# Sequence changes in a nanobody directed at an Hpt domain-containing protein

The target is an Hpt domain-containing protein from unclassified Maricaulis; the binder is a nanobody, and residues are numbered sequentially along each chain as shown.

Target sequence: MSDWTDKPEMDRTTIGVLRTAIGDVAFTEMRGKFVEDLQNLHQRYGEAVASGDTQAQRETAHALKGAAANIGLQKLAALAACLETETDLDAARAEMSSVFQSAISALEMDTA

Starting binder sequence: QVQLQESGGGLVQAGGSLRLSCAASGRTGSIIVEGWFRQAPGKEREFVAAIRWDDGSTNYADSVKGRFTISRDNAKNTVYLQMNSLKPEDTAVYYCAAFAYNSGGLLYLYWGQGTQVTVSS

Backbone model:
Amino acid sequence: MSDWTDKPEMDRTTIGVLRTAIGDVAFTEMRGKFVEDLQNLHQRYGEAVASGDTQAQRETAHALKGAAANIGLQKLAALAACLETETDLDAARAEMSSVFQSAISALEMDTA
Amino acid sequence: QVQLQESGGGLVQAGGSLRLSCAASGRTGSIIVEGWFRQAPGKEREFVAAIRWDDGSTNYADSVKGRFTISRDNAKNTVYLQMNSLKPEDTAVYYCAAFAYNSGGLLYLYWGQGTQVTVSS
């Protein structure tokens, strides 16, 4: 069983703090920036793999782990940690697209 | 990364005033929102007040409107919470919080260590 398999998708504490502090309109704008940042990191990791650049792979995985963890995306952060340390790497890469899409969907599905 | 340091907490009698300070330091890209939260024993951390960096607009919890004022000194990278007409129910640990972009464009939420405010009747 890989380290991310049983992790919850999301802890909403951090994002809830932001929404309360800035209100719904500004929160929607900042949530879009969260999504854009995560998408950029996901793409850069894929490019680093395609080019064989192992240092870029580790750096991008580290950034993805930090960004995901900071906003409560626990499963994505755990998968990104495995990408960074190259632990269960084949499984982590195989599941990356689905775990990433579920994380983005969870972040964008905030109902209040 | 950003470090936040609160000061100004203490013991005060009901009806009194305190001013809390939150000094920001460290390697910051930009701070876009700063604010205060509080947590009384046995309760969840609750929002108190926030100020946006871009336009200076403020937001307050209903329980503190008219009594508390948040402000910022840009030159000192410091945010203040002026607390007037304090009540025993304002007793809590007050936490400074900031959302800031780092040099890579990633948004982070930072917390201070907290400062105790105790209002005696």
């Amino acid at each position: 069983m890989s380290d991310w398999t049983d992790k919850p998708e999301m802890d909403r504490t951090t994002i809830g703090v932001l929404r309360t502090a800035i209100g719904d309109v500004a929160f929607t704008e900042m949530r879009g920036k969260f999504v854009e940042d995560l998408q950029n990191l996901h793409q850069r990791y894929g490019e680093a793999v395609a080019s064989g650049d192992t240092q870029a792979q580790r750096e991008t995985a580290h950034a993805l782990k930090g960004a995901a963890a900071n906003i409560g995306l626990q499963k994505l952060a755990a998968l990104a940690a495995c990408l960074e340390t190259e632990t269960d790497l084949d499984a982590a890469r195989a599941e990356m697209s689905s775990v990433f899409q579920s994380a983005i969907s969870a972040l964008e599905m905030d109902t209040a | 990364q950003v470090q936040l340091q609160e000061s100004g907490g203490g013991l005060v009698q009901a009806g009194g005033s305190l001013r809390l300070s939150c000094a920001a330091s460290g390697r910051t890209g930009s701070i876009i929102v700063e604010g205060w939260f509080r947590q009384a024993p046995g309760k969840e951390r609750e929002f108190v007040a926030a100020i946006r960096w871009d336009d200076g607009s403020t937001n307050y919890a209903d329980s503190v409107k008219g009594r508390f004022t948040i402000s910022r000194d840009n030159a000192k990278n410091t945010v203040y919470l002026q607390m007037n007409s304090l009540k025993p129910e304002d007793t809590a640990v007050y936490y400074c919080a900031a959302f800031a972009y780092n040099s890579g464009g990633l948004l982070y939420l930072y917390w201070g260590q907290g400062t105790q405010v105790t209002v005696s009747s």

Every structure and every binding outcome described here is computed; none has been measured.

## 1. G105N and L106I

The first step makes two substitutions in CDR3 of the starting design, G105N and L106I. The starting design has no dependable modelled placement on the target, so what G105 and L106 touch beforehand cannot be stated.

Following G105N and L106I, binding to the target is predicted to be essentially unaltered, and the starting design remains the incumbent. The variant has no reliable placement either. L106I exchanges one aliphatic side chain for another of equal size, which may be part of why so little changes, but no contacts are available to test that idea.

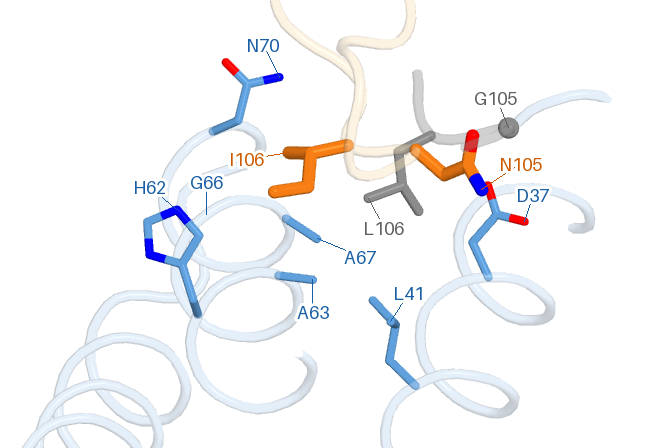
Close-up of G105N and L106I, with the old side chains in gray, the new ones in orange and target residues, including D37, L41 and A67, in blue. These views use one predicted model apiece and draw its polar contacts as dashes; some don't hold up in repeat predictions, and the text doesn't count them.

## 2. F99Y and Y108H

This step returns to the starting design and changes two other CDR3 residues, F99Y and Y108H. Again, the contacts of F99 and Y108 are unknown, because the incumbent lacks a trustworthy pose.

Predicted binding after F99Y and Y108H is worse than that of the incumbent, which is retained. The variant's pose is equally uncertain. Both substitutions add polarity, F99Y through a hydroxyl and Y108H through an imidazole ring. That may be unfavorable if these positions face an apolar surface, but the step does not show which of the two matters.

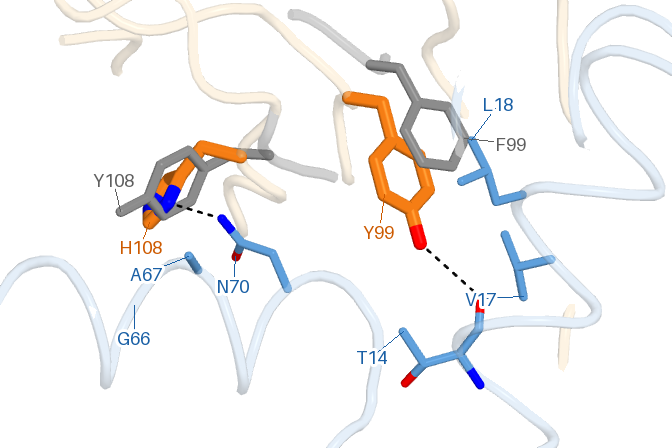
Close-up of F99Y and Y108H, with target residues including L18, A67 and N70.

## 3. F99L and Y108W

The same two positions change again, still from the starting design: F99L replaces an aromatic ring with a smaller aliphatic side chain, and Y108W installs a larger aromatic one. The old residues' contacts remain undefined.

Predicted affinity for F99L with Y108W: an improvement over the incumbent. This variant is carried forward, and it has a confident modelled interface. L99 sits against target M30 and F34, while W108 lies over target G66, A67 and N70. A plausible reading is that two largely apolar side chains suit these surfaces better than the more polar pair, Y99 and H108. Since the substitutions arrive together, the gain belongs to the pair.

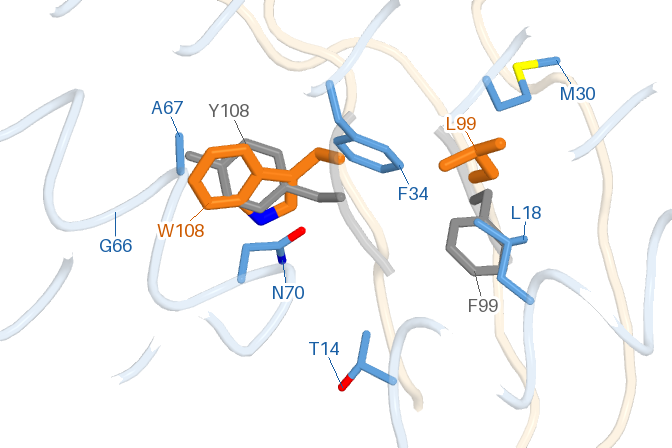
Close-up of F99L and Y108W, with target residues including M30, F34, G66, A67 and N70.

## 4. V33M, G105D, L106F and L107Y

Four substitutions are now made in the new incumbent: V33M in CDR1, and G105D, L106F and L107Y in CDR3. Before the change, V33 contacts target I22, and G105 makes only marginal contact with target D37. L106 packs against target D37 and L41. L107 rests on target M30 and F34, and its backbone hydrogen-bonds to target D37.

Together, V33M, G105D, L106F and L107Y may render the binder, relative to the incumbent, far less potent at binding the target, according to the prediction. The incumbent stays. No reliable pose survives, so none of the new side chains can be assigned a contact. One possible contributor is G105D, which brings a negative charge close to the acidic D37 of the target, but four simultaneous changes leave the cause unresolved.

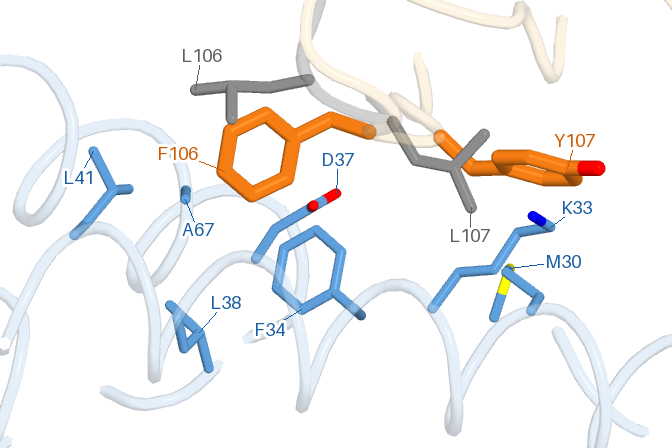
Close-up of L106F and L107Y, with target residues including M30, F34, D37 and L41.

## 5. L106F

Here L106F is made alone in the incumbent from step 3. L106, in CDR3, packs against target D37 and L41.

Following L106F, binding to the target is predicted to be greatly reduced, and the incumbent is kept. The confident pose is lost with this single substitution, so F106 has no contacts to report. The likely difficulty is size: the phenyl ring is bulkier than the leucine side chain, and the surrounding interface, as it stands in this design, may not accommodate it.

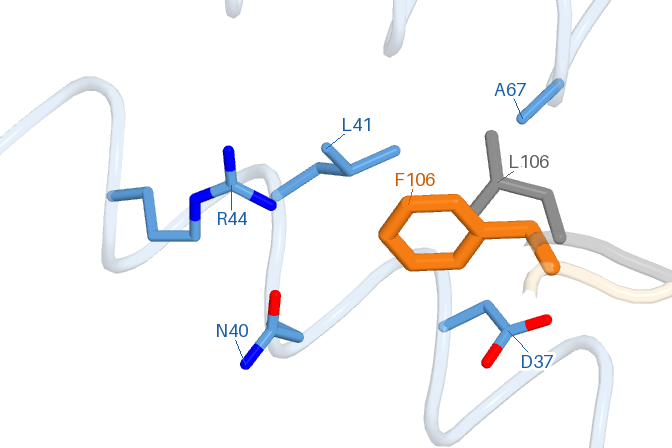
Close-up of L106F, with target residues including D37, N40, L41 and R44.

## 6. L106F and L109I

L106F is tried again in the same incumbent, now accompanied by L109I, also in CDR3. L106 touches target D37 and L41. L109 packs against target L18 and forms a backbone hydrogen bond to target N70.

Predicted binding after L106F and L109I is worse than that of the incumbent, though the deficit is smaller than with L106F alone. The incumbent remains. A confident interface is present this time: F106 covers the same D37 and L41 as the leucine did, and I109 keeps the backbone hydrogen bond to N70 while its side chain moves from L18 to F34. Adding L109I therefore appears to ease the cost of F106, perhaps because the differently branched side chain fills the space differently.

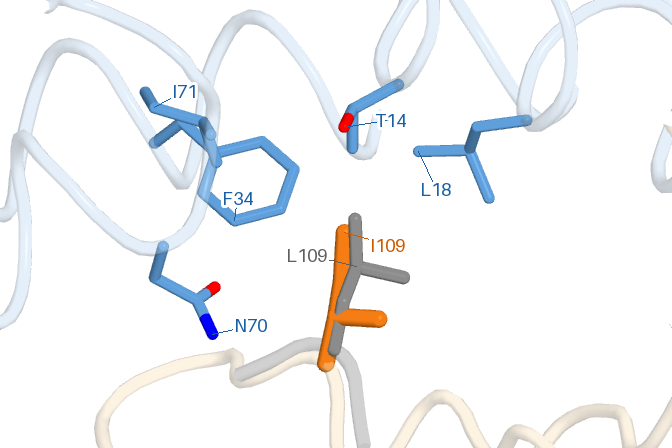
Close-up of L109I, with target residues including L18, F34 and N70.

## 7. N59Y

N59Y is a single substitution in CDR2 of the step 3 incumbent. The side chain of N59 hydrogen-bonds to the backbone of target T20 and A21.

Predicted affinity for N59Y: a steep decline from the incumbent, which is retained. The variant has no trustworthy pose. Tyrosine lacks asparagine's amide group and is much larger, so it probably cannot reproduce the same polar contact with the target backbone in the same space.

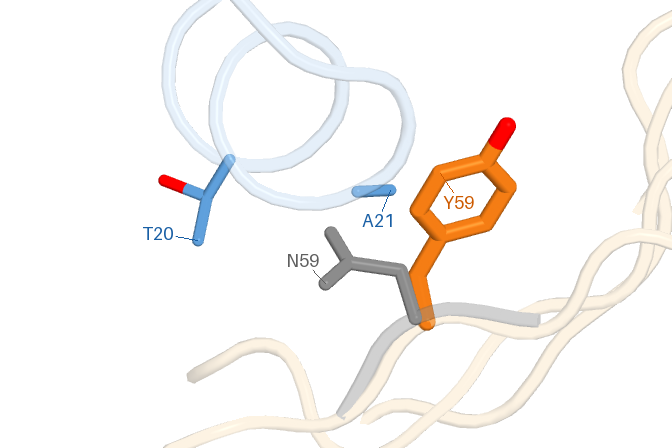
Close-up of N59Y, laid onto the earlier design's pose, with target residues T20 and A21.

## 8. G29S, V33Y, L106F and L109I

This step combines L106F and L109I with two CDR1 substitutions, G29S and V33Y, in the step 3 incumbent. G29 makes no steady contact with the target, and V33 packs against target I22. L106 contacts target D37 and L41; L109 contacts target L18 and has its backbone hydrogen bond to target N70.

The set G29S, V33Y, L106F and L109I may render the binder, relative to the incumbent, far more potent at binding the target, as predicted. It becomes the new incumbent. S29 still has no steady contact, and Y33 meets the same I22 as the valine did. F106 packs on D37 and L41; I109 packs on F34 and retains the N70 hydrogen bond. A contact between binder A50 and target A21 is lost. Step 6 carries the same two CDR3 substitutions without this gain, so G29S, V33Y or both are needed for it. The larger aromatic surface of Y33 against I22 is a plausible contributor.

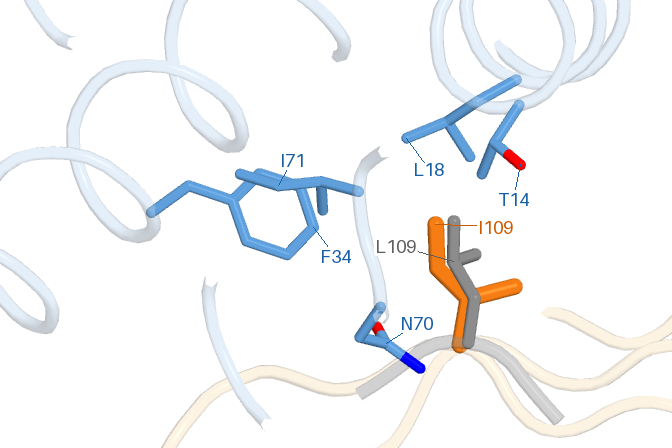
Close-up of L109I, with target residues including L18, F34 and N70.

## 9. Y33E, L99F, Y101D and G105W

Four substitutions enter the step 8 incumbent: Y33E in CDR1, and L99F, Y101D and G105W in CDR3. Y33 packs against target I22, L99 against target M30, and Y101 against target K33. G105 only grazes target K33 and D37.

Following Y33E, L99F, Y101D and G105W, binding to the target is predicted to be greatly reduced, and the incumbent holds. The confident pose disappears. Y33E puts a negative charge where an aromatic ring met the apolar I22, a likely penalty, but the separate shares of the four changes cannot be told apart.

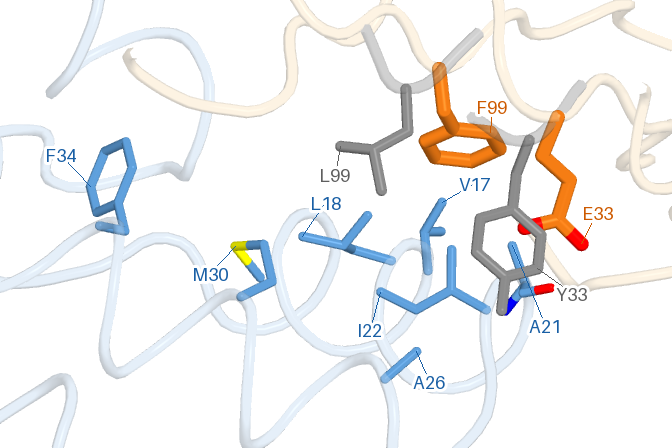
Close-up of Y33E and L99F, with target residues including I22, M30 and F34.

## 10. Y33H and L107G

The step 8 incumbent now receives Y33H in CDR1 and L107G in CDR3. Y33 contacts target I22. L107 packs against target M30, K33 and F34, and its backbone hydrogen-bonds to target D37.

Predicted binding after Y33H and L107G is far worse than that of the incumbent, which stays in place. No dependable pose remains. Glycine has no side chain with which to cover M30, K33 and F34, which probably contributes; the effect of Y33H is not isolated.

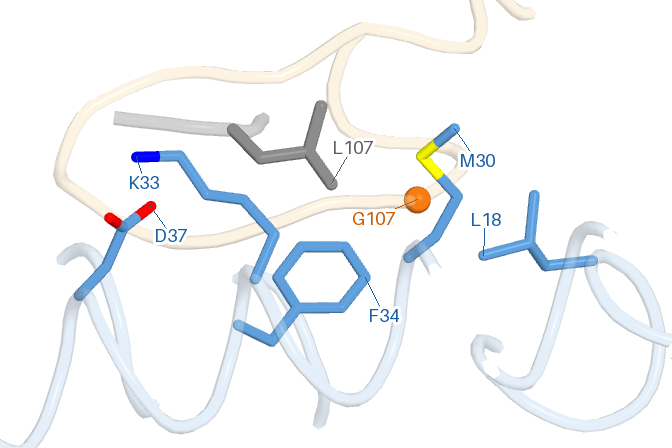
Close-up of L107G, laid onto the earlier design's pose, with target residues including M30, K33, F34 and D37.

## 11. Y33G and G105Y

Position 33 changes again in the same incumbent, this time as Y33G, together with G105Y in CDR3. Y33 packs on target I22, while G105 has slight contact with target K33 and D37.

Predicted affinity for Y33G with G105Y: a large decline from the incumbent, which is kept. The model again finds no convincing placement. Y33G strips away the whole aromatic side chain that meets I22, a plausible source of loss, although the bulk added by G105Y could matter as well.

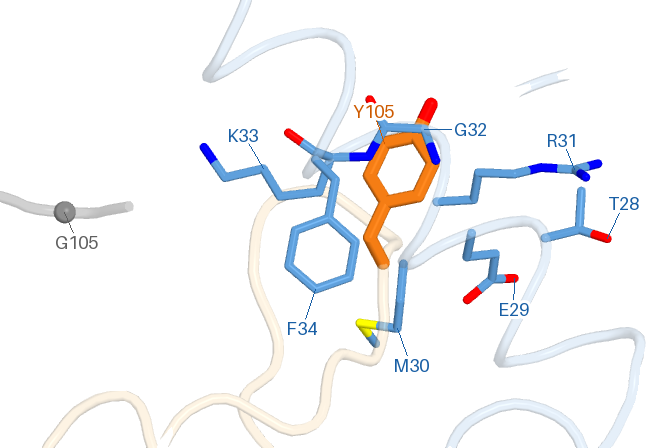
Close-up of G105Y, laid onto the earlier design's pose, with target residues including M30, K33 and F34.

## 12. D54S, F106L, L107G and I109G

This step makes D54S in CDR2 and F106L, L107G and I109G in CDR3, all in the step 8 incumbent. D54 has no steady target contact. F106 packs on target D37 and L41. L107 covers target M30, K33 and F34 and has a backbone hydrogen bond to target D37. I109 packs on target F34 and has a backbone hydrogen bond to target N70.

Together, D54S, F106L, L107G and I109G may render the binder, relative to the incumbent, far less potent at binding the target, by prediction. The incumbent is unchanged. There is no confident pose to inspect. The two glycines remove apolar side chains that both reach F34, which is the simplest explanation, though not an isolated one.

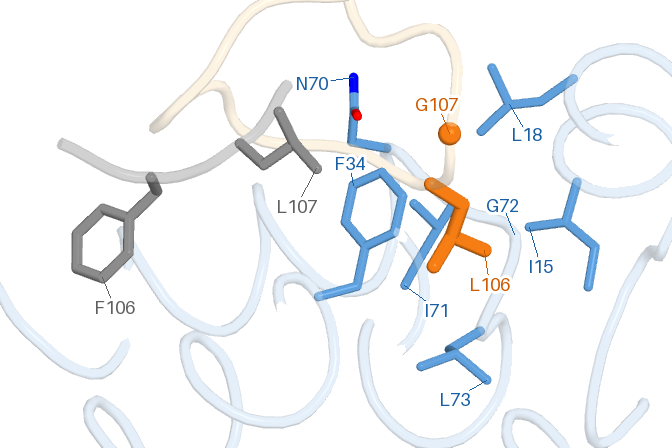
Close-up of F106L and L107G, laid onto the earlier design's pose, with target residues including L18, F34 and N70.

## 13. L99M, Y101N, G105Q and L107R

Four CDR3 substitutions are introduced into the step 8 incumbent: L99M, Y101N, G105Q and L107R. L99 packs on target M30 and Y101 on target K33. G105 lies at the margin of target K33 and D37. L107 packs on target M30, K33 and F34, with its backbone hydrogen-bonded to target D37.

Following L99M, Y101N, G105Q and L107R, binding to the target is predicted to be greatly reduced, so the incumbent remains. The variant's placement is unreliable. L107R would bring a positive charge toward the like-charged K33 and the apolar M30 and F34, a probable disadvantage, but the other three changes may share in the loss.

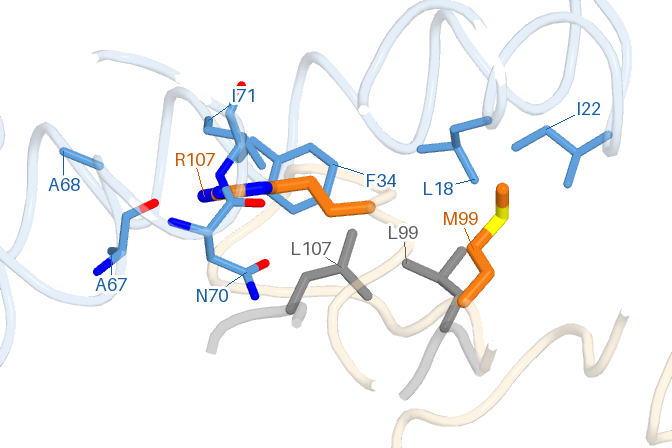
Close-up of L99M and L107R, laid onto the earlier design's pose, with target residues including L18, F34 and N70.

## 14. Y33S and F106V

Y33S in CDR1 and F106V in CDR3 are made together in the step 8 incumbent. Y33 packs against target I22, and F106 against target D37 and L41.

Predicted binding after Y33S and F106V is far worse than that of the incumbent, which is retained. No trustworthy pose is obtained. Both aromatic rings give way to smaller side chains, so a loss of apolar contact area is the likely theme, without showing which position weighs more.

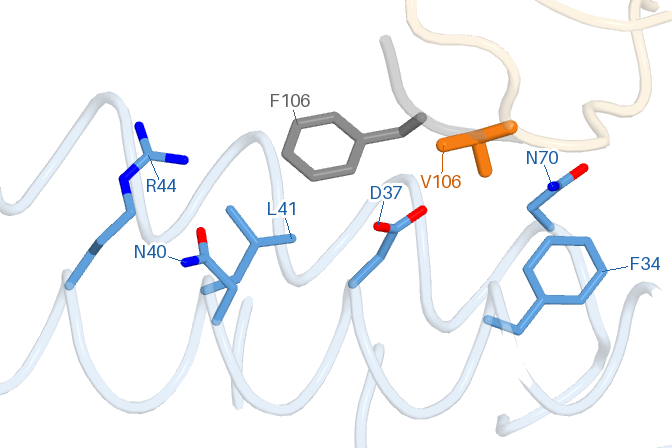
Close-up of F106V, with target residues including D37, N40, L41 and R44.

## 15. W108E

W108E is a single CDR3 substitution in the step 8 incumbent. W108 packs over target G66, A67 and N70.

Predicted affinity for W108E: a large decline from the incumbent, which stays. The confident pose is gone. Glutamate replaces a broad aromatic surface with a smaller, negatively charged group, which is probably a poor partner for the small residues G66 and A67.

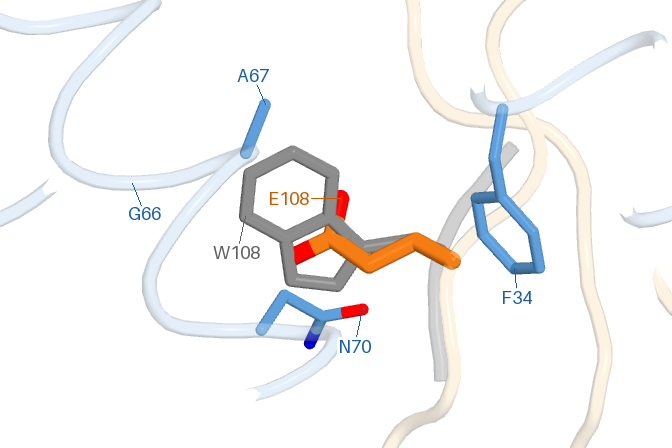
Close-up of W108E, laid onto the earlier design's pose, with target residues F34, G66, A67 and N70.

## 16. L99E

L99E is likewise made alone in the step 8 incumbent. L99, in CDR3, packs against target M30.

L99E may render the binder, relative to the incumbent, far less potent at binding the target, the prediction suggests. The incumbent is kept, and the variant has no dependable pose. A negative charge replaces an aliphatic side chain beside the apolar M30, and the cost of burying that charge is the likely reason.

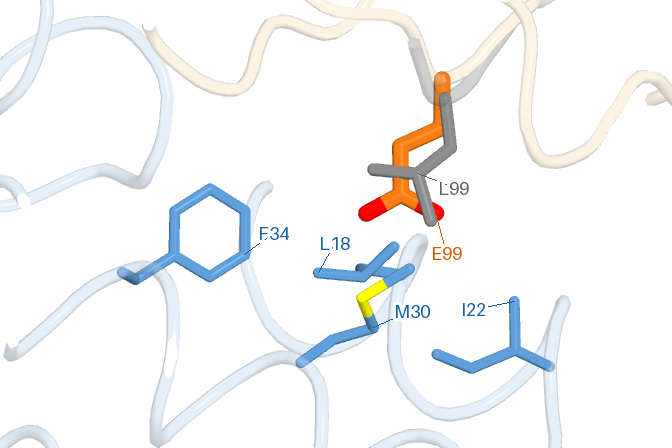
Close-up of L99E, with target residues L18, I22, M30 and F34.

## 17. I31R

I31R is a single substitution in CDR1 of the step 8 incumbent. I31 has no steady contact with the target.

Following I31R, binding to the target is predicted to be enhanced, and the variant becomes the new incumbent. R31 has no steady target contact either, so the contacts do not explain the gain. Acidic residues outnumber basic ones in the target, so the added positive charge might help through long-range attraction, but this is only a tentative inference.

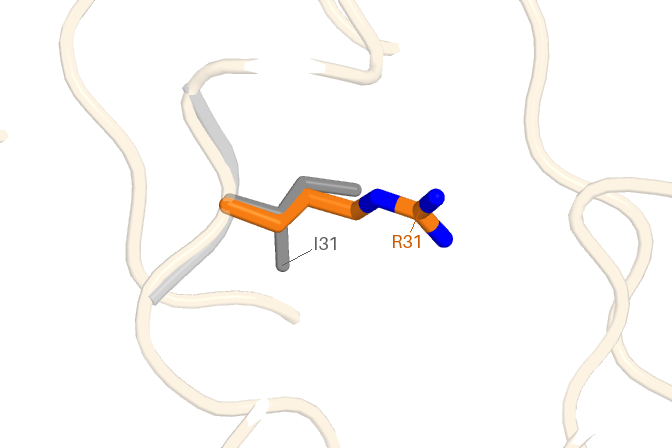
Close-up of I31R, where no target residue is close enough to be drawn.

## Final design

The variant from step 17 is the overall best, and it is predicted to bind far better than the starting design. It differs from the start by G29S, I31R, V33Y, F99L, L106F, Y108W and L109I.

Final binder sequence: QVQLQESGGGLVQAGGSLRLSCAASGRTSSRIYEGWFRQAPGKEREFVAAIRWDDGSTNYADSVKGRFTISRDNAKNTVYLQMNSLKPEDTAVYYCAALAYNSGGFLWIYWGQGTQVTVSS

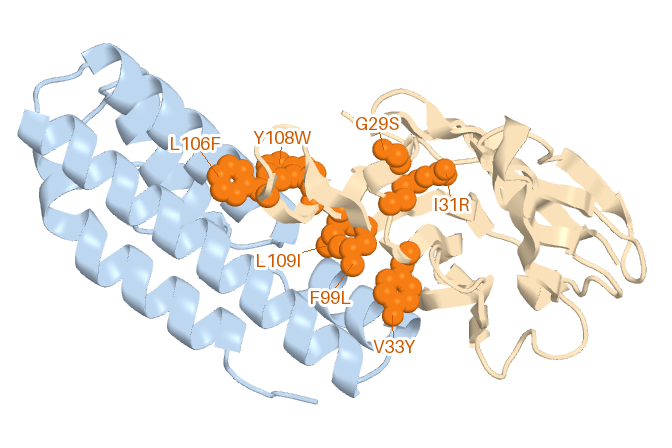
The whole final complex, with the target in pale blue, the binder in pale orange and the side chains that differ from the start shown as orange spheres.

## What this target wants from a binder

The predictions favor a mostly apolar CDR3 laid across the target's helices. Position 108 favors tryptophan over G66, A67 and N70, and glutamate there is strongly disfavored. Position 99 favors leucine beside M30; glutamate is again costly by itself, while tyrosine, phenylalanine and methionine fare poorly only in combinations. Leucine at 107 covers M30, K33 and F34, and its backbone bonds to D37. Tyrosine, glycine and arginine there all accompany large predicted losses, never alone.

Positions 106 and 109 are best considered together. Phenylalanine at 106 is harmful alone, less so with isoleucine at 109, and part of the best design once S29 and Y33 are also present. At position 33, tyrosine against I22 belongs to that design, whereas glutamate, histidine, glycine and serine appear only in failing combinations.

Polar contact matters too: N59 should keep its side-chain hydrogen bond to the backbone of T20 and A21, since tyrosine there is predicted to be very damaging. Y101 beside K33 is worth keeping, though its replacements were never isolated. The framework residues F37, F47 and W111 add apolar contacts with V17, T20 and A21 and were not varied.

What to avoid, then, is charge at 99 or 108 and, more tentatively, glycine at 107 or 109 and bulk or charge at 105. Arginine at 31 is favored, for reasons the contacts leave open.